# A nanobody against a YCII-related domain-containing protein

The starting design was a nanobody that lay across a helix and the neighbouring strands of its target, a YCII-related domain-containing protein.

Target: MKFMTLVKSPEPAPIEGPPQALFDAIMRLGAEAEAAGVLVEQGGLLPTGKGALMMVDPKGNISTIDGPFSETKEVIGGYAIYNVASREDILYWSRRFAQLHVDHWPGFAFTIEIRQMFYQAQGEGK

Starting nanobody: QLQLVESGGGLVQAGGSLRLSCTASGSAHVMGWFRQGPGKEREFVAVIIVSSGSTYYVDSVKGRFTISRDNAKNTLYLQMNSLKSEDTAVYYCAAEFSYLGKLRDYWGKGTRVTVSS

In silico complex, binder last:
Amino acid sequence: MKFMTLVKSPEPAPIEGPPQALFDAIMRLGAEAEAAGVLVEQGGLLPTGKGALMMVDPKGNISTIDGPFSETKEVIGGYAIYNVASREDILYWSRRFAQLHVDHWPGFAFTIEIRQMFYQAQGEGK
Amino acid sequence: QLQLVESGGGLVQAGGSLRLSCTASGSAHVMGWFRQGPGKEREFVAVIIVSSGSTYYVDSVKGRFTISRDNAKNTLYLQMNSLKSEDTAVYYCAAEFSYLGKLRDYWGKGTRVTVSS
């Protein structure tokens, strides 16, 4: 079962960014997940000032707004893709990721959106 | 906290081979090797994108050096074949990780490679 996790928080982030201890802890958890064979990919996203919104309205008009995303309350700042045996497994890994923020960055509020992806196993078609 | 520890450097004759290792205490998005020769600036050697396995090399080492990573051990390798005197340098392991719009680079202390004629 493949899941995408999306880390969502308000922008701007605190000026100093995540504490060093949190970076190190996230990287250690990532190494553990790789060794367990469950981490497919993880990544950070640059601030929305480096991004854009491309919008389509119901009439088919297309418009683009360069970042930063001033009208958005939460933005995606990180993601991961996991390949796990069950829903319980992704909740386990996601809880551990969340706990690192509690331990190393107390007071930082955020959301992990956890979404199952369409299944694309090796040897399976579309 | 995150540590990168290089090993495998040494003295080797021209035409010889060495394998460098770098043990990382955590997972990164990008890992690579840089080198600094005597009296020279540090230069890029090779990089691997952890998620895709894609690799890139400086032209002077293409076909001679191979970068690879053991995901389970968090260990980066540089296989160096057909060594030349101009490959003499201190070799540094590097890693890059980003989160919430911030980027951090990590560097090892280096391992010395000396290629004699």
């Amino acid at each position: 079962m493949k899941f995408m996790t999306l880390v969502k928080s308000p922008e701007p982030a605190p000026i100093e960014g995540p504490p060093q201890a949190l970076f190190d802890a996230i990287m250690r958890l990532g190494a553990e997940a790789e060794a367990a064979g469950v981490l497919v990919e993880q990544g950070g996203l640059l601030p929305t000032g480096k991004g854009a919104l491309m919008m389509v309205d119901p009439k088919g008009n297309i418009s683009t707004i360069d970042g930063p995303f001033s009208e958005t309350k939460e933005v995606i700042g990180g993601y991961a893709i996991y390949n796990v045996a069950s829903r319980e497994d992704i909740l386990y890994w996601s809880r551990r990721f969340a706990q690192l923020h509690v331990d190393h960055w107390p007071g930082f509020a955020f959301t992990i959106e956890i979404r199952q992806m369409f299944y694309q196993a090796q040897g399976e078609g579309k | 906290q995150l540590q990168l520890v290089e090993s495998g450097g040494g003295l080797v004759q021209a035409g010889g081979s060495l394998r460098l290792s770098c043990t990382a205490s955590g997972s990164a998005h990008v890992m690579g090797w840089f080198r600094q020769g005597p009296g020279k600036e540090r230069e890029f050697v090779a990089v691997i994108i952890v998620s895709s396995g894609s690799t890139y090399y400086v032209d002077s080492v293409k076909g001679r050096f191979t970068i690879s990573r053991d995901n389970a051990k968090n260990t980066l390798y540089l296989q160096m074949n057909s060594l030349k005197s101009e490959d003499t340098a201190v070799y540094y392991c590097a890693a890059e990780f980003s989160y919430l719009g911030k980027l951090r680079d990590y560097w090892g202390k280096g391992t010395r490679v000396t290629v004699s004629s």

With each chain numbered sequentially, the binder's CDR3 loop set Phe97 and Tyr99 against target Phe23 and Ile26, and Leu100 against target Pro18, Trp105 and Phe108. CDR1 met the helix around target Met27, and framework Arg69 formed a salt bridge with target Glu34.

All structures and outcomes here were predicted by a model and remain unverified by experiment. Each mutant carried changes to the best binder so far, called the parent.

## CDR1, CDR3 and the helix

The first mutant combined Ser27Leu and Lys102Asp. Ser27 had a backbone hydrogen bond to target Met27, while Lys102 bonded to the backbone of target Ile15 and lay against Gly17, Pro18 and Phe23. Predicted affinity was far lower. The model could not place the mutant reliably, leaving the cause unclear.

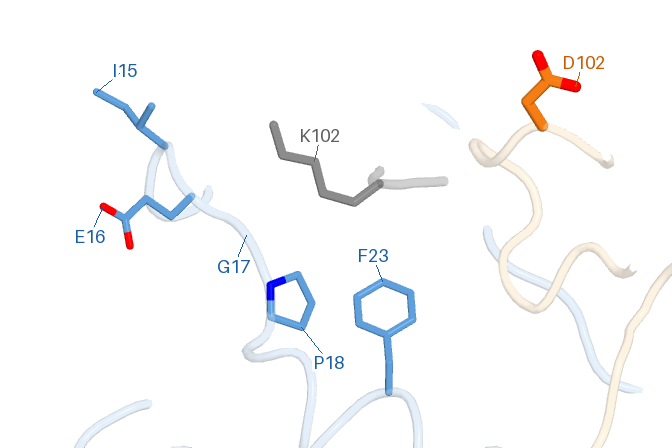
Lys102Asp laid onto the parent's pose, with the old side chain gray, the new one orange, and target residues, including Ile15, Pro18 and Phe23, blue. Dashes in these pictures mark polar contacts in a single prediction; the description keeps to bonds found in a majority of the models.

Gly26Asn and Leu100Trp enlarged a glycine that grazed target Met27, Arg28 and Ala31, and the leucine beside target Trp105 and Phe108. This mutant was predicted to bind far worse. No dependable pose emerged, though the indole may have been too bulky for the leucine's site.

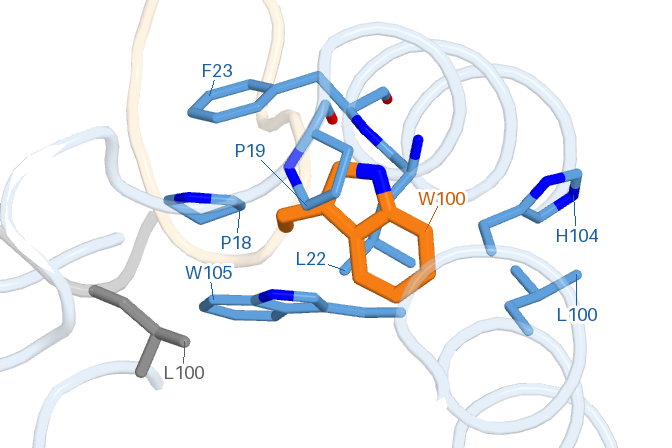
Leu100Trp overlaid on the parent's pose, near target Pro18, Phe23 and Trp105.

Gly26Ser changed the same glycine, while Tyr106Ile removed a ring that rested on target Met27 and hydrogen-bonded to Gln20. The result was a much poorer predicted binder. Its placement was uncertain, but isoleucine lacks tyrosine's reach and hydroxyl, which may have mattered.

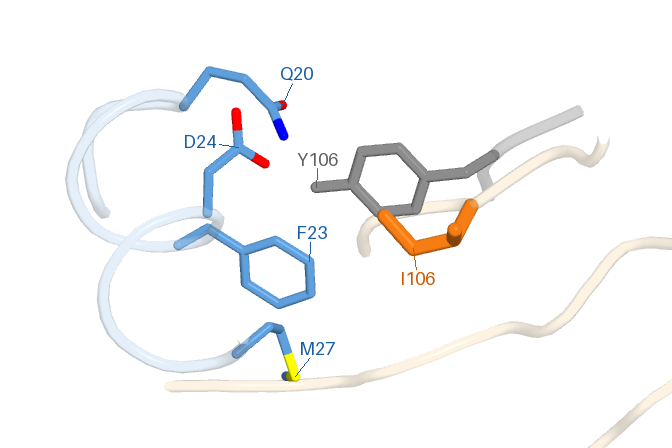
Tyr106Ile beside target Gln20, Phe23, Asp24 and Met27.

## Between the helix and the strands

Phe97Leu came with Ser98Thr. Binder Phe97 had sat among target Phe23, Ile26, Met27 and Gln42, whereas Ser98 only brushed Phe23 and Gly44. By the model, binding became far less likely, with no convincing pose. Leucine perhaps covered this hydrophobic patch less fully than the ring.

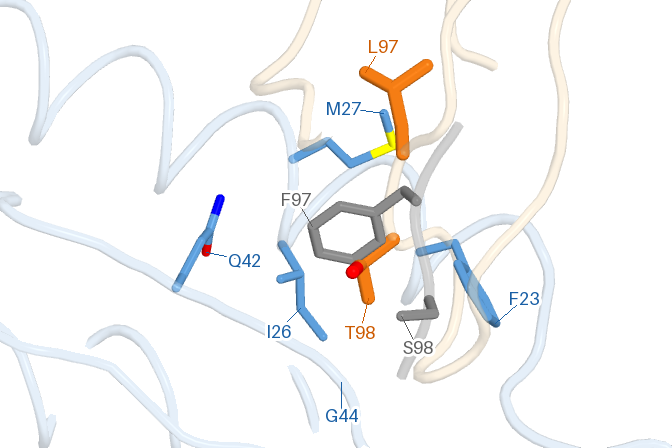
Phe97Leu and Ser98Thr on the parent's pose, with target Phe23, Ile26, Met27 and Gly44.

Ser51Glu altered a CDR2 residue touching target Glu41, and Ser98Gly removed the lightly engaged CDR3 serine. Predicted affinity fell sharply, and the binding geometry was unresolved. Repulsion between the glutamates and a looser CDR3 were both plausible causes.

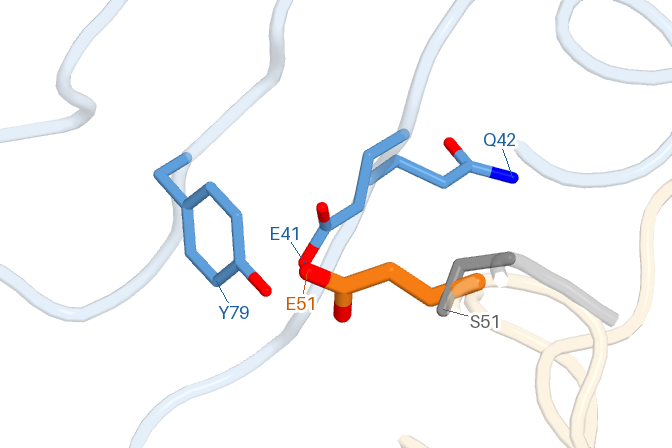
Ser51Glu on the parent's pose, near target Glu41, Gln42 and Tyr79.

Leu100Ile reshaped the side chain against target Pro18, Gly77, Trp105 and Phe108, and Tyr106Ser shortened the one reaching Gln20 and Met27. The pair was predicted to bind much worse. Without a trustworthy pose, any cost of branching nearer the backbone could not be separated from that of losing the ring.

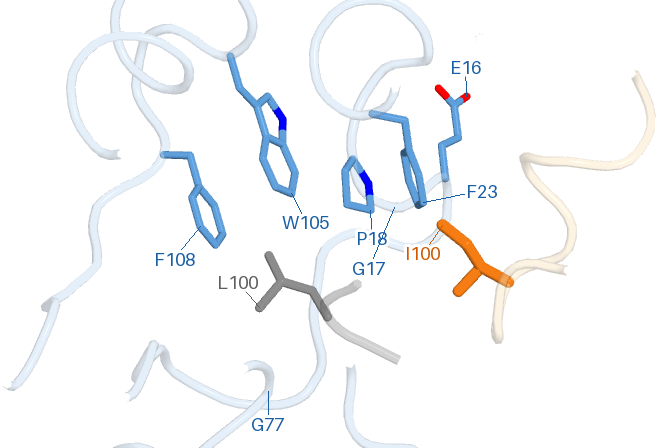
Leu100Ile superimposed on the parent's pose, among target Pro18, Gly77, Trp105 and Phe108.

Gly101Val and Arg104Tyr followed. Gly101 had bonded backbone to backbone with target Leu45, and Arg104 had hydrogen-bonded to target Gln20 and leaned on Phe23. This was a poorer predicted binder, with no settled placement. Valine may have resisted a backbone shape that glycine allowed.

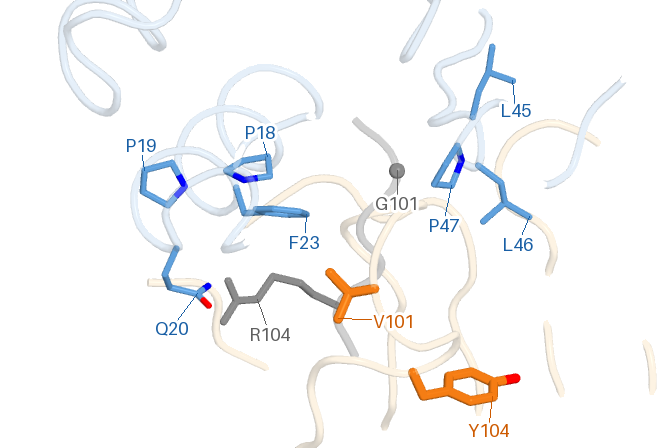
Gly101Val and Arg104Tyr on the parent's pose, near target Gln20, Phe23 and Leu45.

## Around target Glu34 and Pro18

Ser27Leu returned, now with Val50Thr. Ser27 had lain against target Gly30 and Ala31, and Val50 scarcely reached Glu34. Predicted affinity was higher, and this mutant became the parent. Leu27 kept the backbone bond to target Met27 and extended to Glu34, which binder Asn71 now also touched. Thr50 made no lasting contact, so fuller packing along the helix was a plausible reason, although neither change was tested alone.

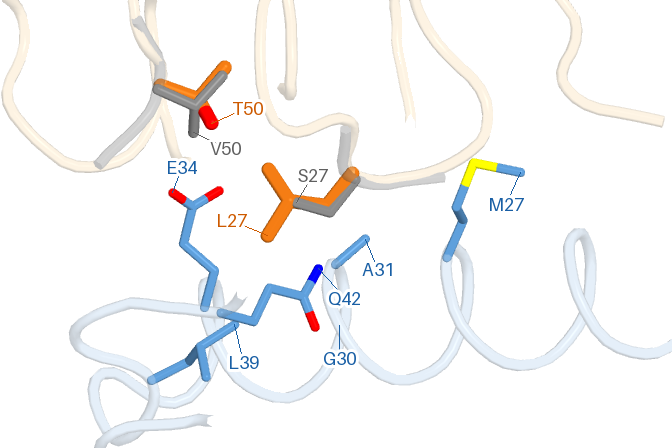
Ser27Leu and Val50Thr with target Met27, Gly30, Ala31 and Glu34.

Leu27Arg put a charge on that helix contact, while Tyr106Ser again removed the ring beside target Gln20 and Met27. The mutant was predicted to bind worse. Arg27 gained a salt bridge to target Glu34, a hydrogen bond to Gln42 and contact with Leu39, but Ser106 held nothing steadily, and binder Lys102 and Arg104 lost some packing. Those losses may have outweighed the gains.

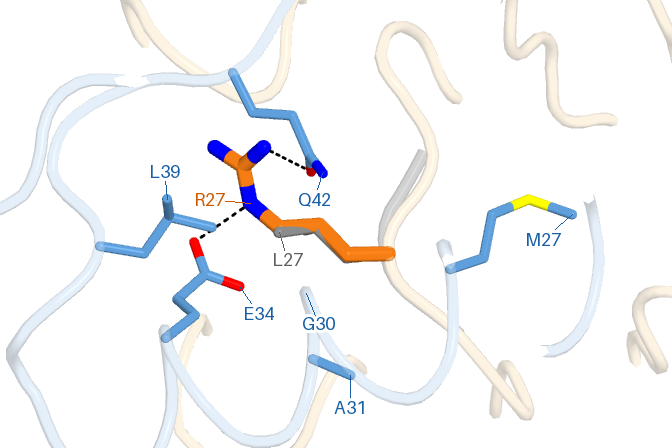
Leu27Arg near target Glu34, Leu39 and Gln42.

Lys102Asp reversed a charge that in this parent lay against target Pro18 and Phe23, and Asp105Glu lengthened a residue with no stable partner. This better predicted binder became the parent. Asp102 kept the same neighbours, Glu105 stayed free, and Arg104 lost its packing against target Gln20, so the contacts did not explain the gain. Leu27 and Asp102 had fared badly together in the first mutant, suggesting that their surroundings mattered.

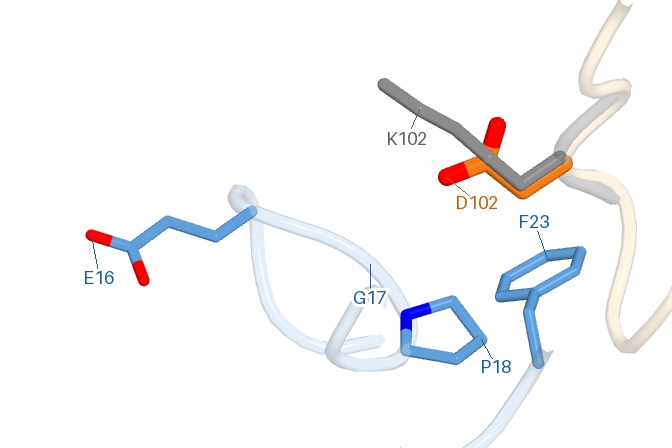
Lys102Asp beside target Glu16, Gly17, Pro18 and Phe23.

Ser51Arg replaced the serine against target Glu41, and Asp102Ala trimmed the aspartate on Pro18 and Phe23. Predicted affinity was lower. Arg51 formed a salt bridge with target Glu34 and bonded to the backbones of Leu39 and Val40, but left Glu41, while Ala102 lost Pro18. The new polar bonds perhaps did not repay the cost of immobilizing and desolvating arginine.

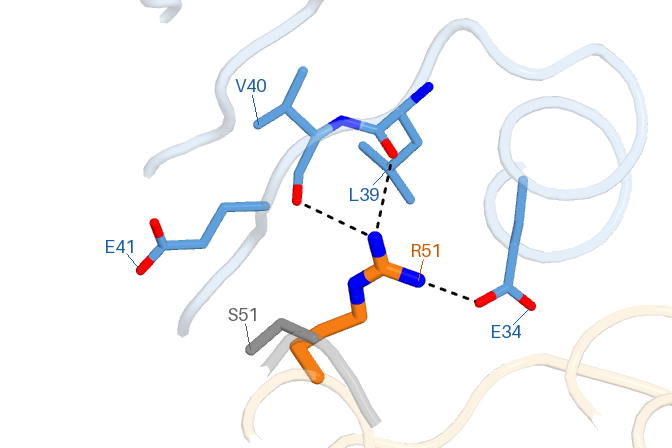
Ser51Arg with target Glu34, Leu39, Val40 and Glu41.

## The hydrophobic patch and the strand edge

Leu27Ile and Phe97Tyr changed the leucine along target Gly30, Ala31 and Glu34 and the ring on Phe23, Ile26 and Met27. The model made binding far less likely. Both residues kept their contacts, with Ile27 adding packing on target Met27 and Tyr97 a hydrogen bond to Gln42, so the contacts gave no clear explanation.

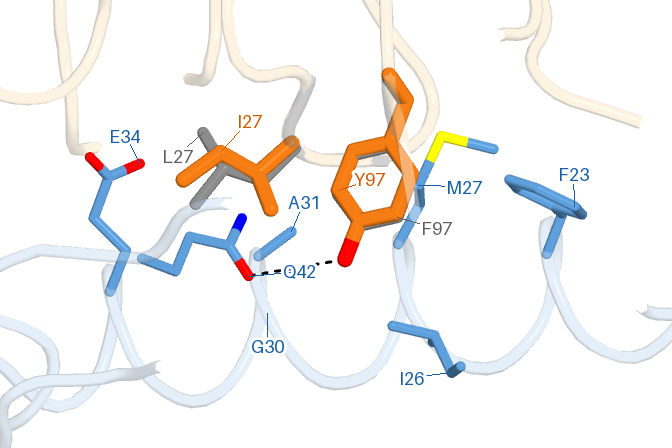
Leu27Ile and Phe97Tyr against target Phe23, Met27, Glu34 and Gln42.

Phe97Val replaced that same ring, and Asp102Arg restored a positive charge beside target Pro18 and Phe23. This mutant was a far poorer predicted binder. Val97 no longer reached target Ile26, and Arg102 left Phe23 for Gly17 and the Ile15 backbone. Thinner coverage of the hydrophobic patch probably contributed.

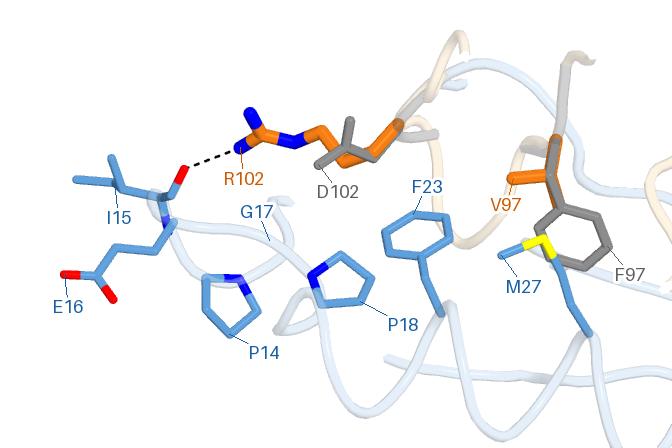
Phe97Val and Asp102Arg with target Ile15, Pro18, Phe23 and Met27.

Ser98Tyr enlarged a serine that skimmed target Phe23, Gly43 and Gly44, and Leu100Met replaced the leucine among Pro18, Gly77, Trp105 and Phe108. The mutant was predicted to bind better and became the parent. Tyr98 lay along target Gly44, Leu45 and Leu46 and hydrogen-bonded to the Leu45 backbone, while binder Gly101 lost its own bond there. Met100 gave up target Gly77 but kept its other partners, and contacts with target Val7 and Gly43 also went. The ring's new surface plausibly outweighed these losses, though methionine's flexibility may have helped.

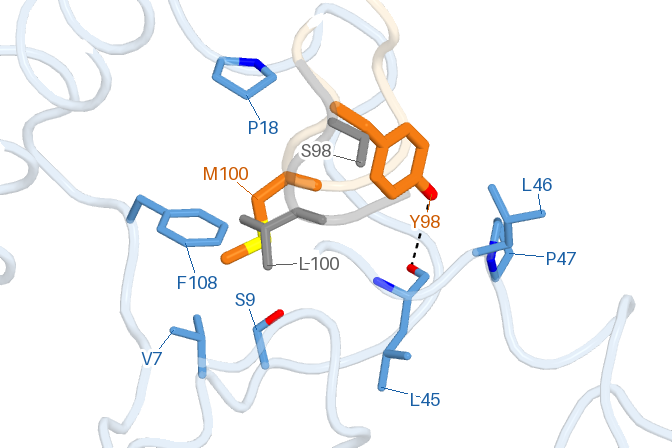
Ser98Tyr and Leu100Met near target Pro18, Leu45, Leu46 and Phe108.

## Around target Met27 and Gln42

Gly26Glu added a side chain where glycine had grazed target Met27 and Arg28, and Leu27Val shortened its helix-bound neighbour. Predicted affinity was much lower. Glu26 made a salt bridge with target Arg28, but Val27 lost Glu34 and the backbone bond to Met27, and binder Leu2 lost its bond to target Asp24. CDR1 seemed to sit less snugly.

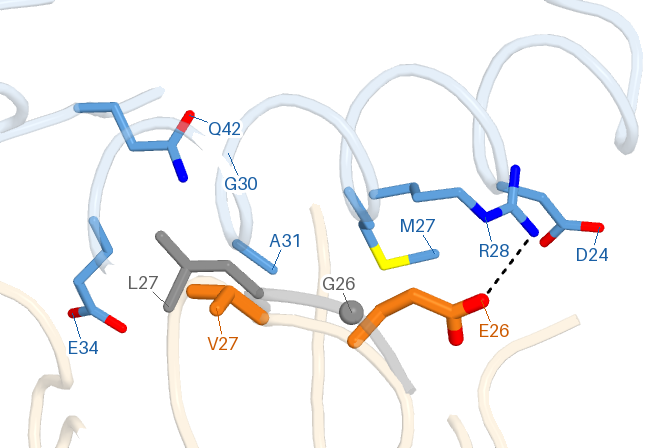
Gly26Glu and Leu27Val beside target Asp24, Met27, Arg28 and Glu34.

Leu27Ser restored the original residue against the helix, and His29Asn replaced a ring resting on target Gln42. This mutant was predicted to bind far worse. Ser27 hydrogen-bonded to target Glu34, Asn29 bonded to the Gln42 backbone, and some CDR3 contacts returned. However, packing on Glu34 vanished, as did the bonds from binder Gln1 and Leu2 to target Asp24. The new bonds were apparently poor substitutes.

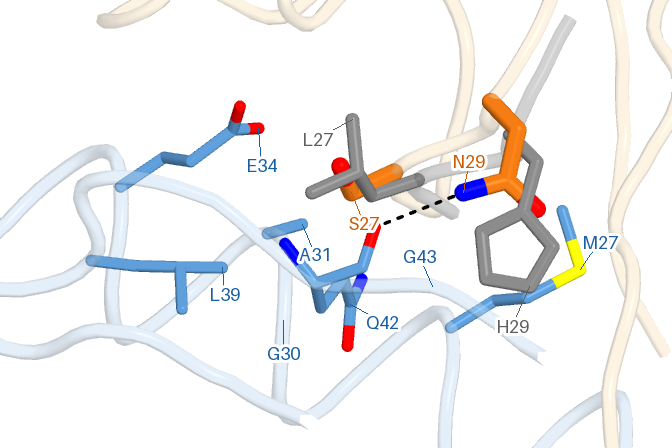
Leu27Ser and His29Asn with target Met27, Glu34 and Gln42.

Phe97Tyr and Tyr98Phe added a hydroxyl to the ring on target Phe23, Ile26 and Met27 and removed one from the ring along Leu45. By the model, binding was less likely. Tyr97 gained no contacts, while Phe98 lost both the hydrogen bond and the packing with target Leu45. That loss, or a hydroxyl in a hydrophobic setting, could have been responsible.

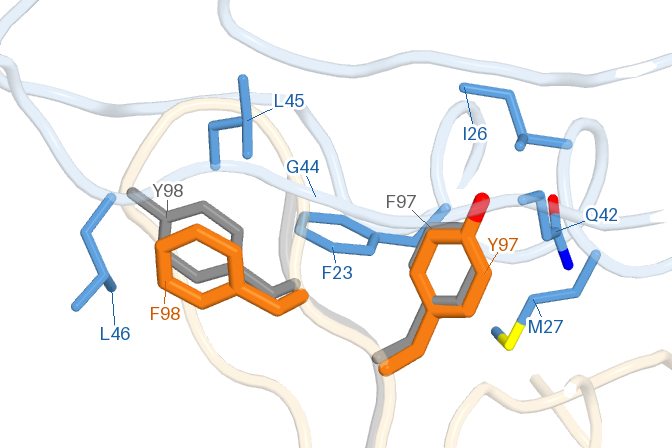
Phe97Tyr and Tyr98Phe near target Phe23, Ile26, Leu45 and Leu46.

## What the target asks of a binder

The best design carried Ser27Leu, Val50Thr, Ser98Tyr, Leu100Met, Lys102Asp and Asp105Glu. It was predicted to bind far better than the start, with a confidently modelled interface.

Final nanobody: QLQLVESGGGLVQAGGSLRLSCTASGLAHVMGWFRQGPGKEREFVAVIITSSGSTYYVDSVKGRFTISRDNAKNTLYLQMNSLKSEDTAVYYCAAEFYYMGDLREYWGKGTRVTVSS

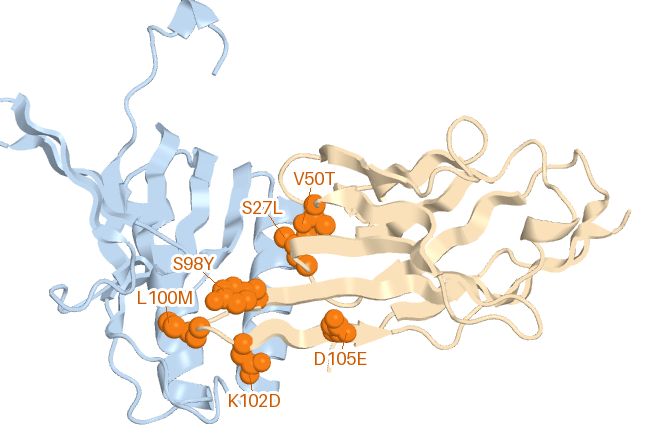
The final complex, with the target pale blue, the binder pale orange and the side chains that differ from the start as orange spheres.

Since changes came in pairs, individual preferences remained inferences. Against the target helix, the predictions favored leucine at binder position 27 and phenylalanine at 97. They favored tyrosine at 98, able to pack and hydrogen-bond at target Leu45, and methionine or leucine at 100, beside target Trp105 and Phe108. Binder Tyr99, never varied, packed among the target's aromatic residues and bonded to its His101. Around this core, binder Arg104 and Tyr106 held target Gln20, and binder Arg69 paired with target Glu34.

The predictions disfavored mutants that replaced binder Gly26, Ser51, Phe97 or Tyr106, or put β-branched residues at 27 or 100. They favored keeping close hydrophobic packing over trading it for extra salt bridges or hydrogen bonds.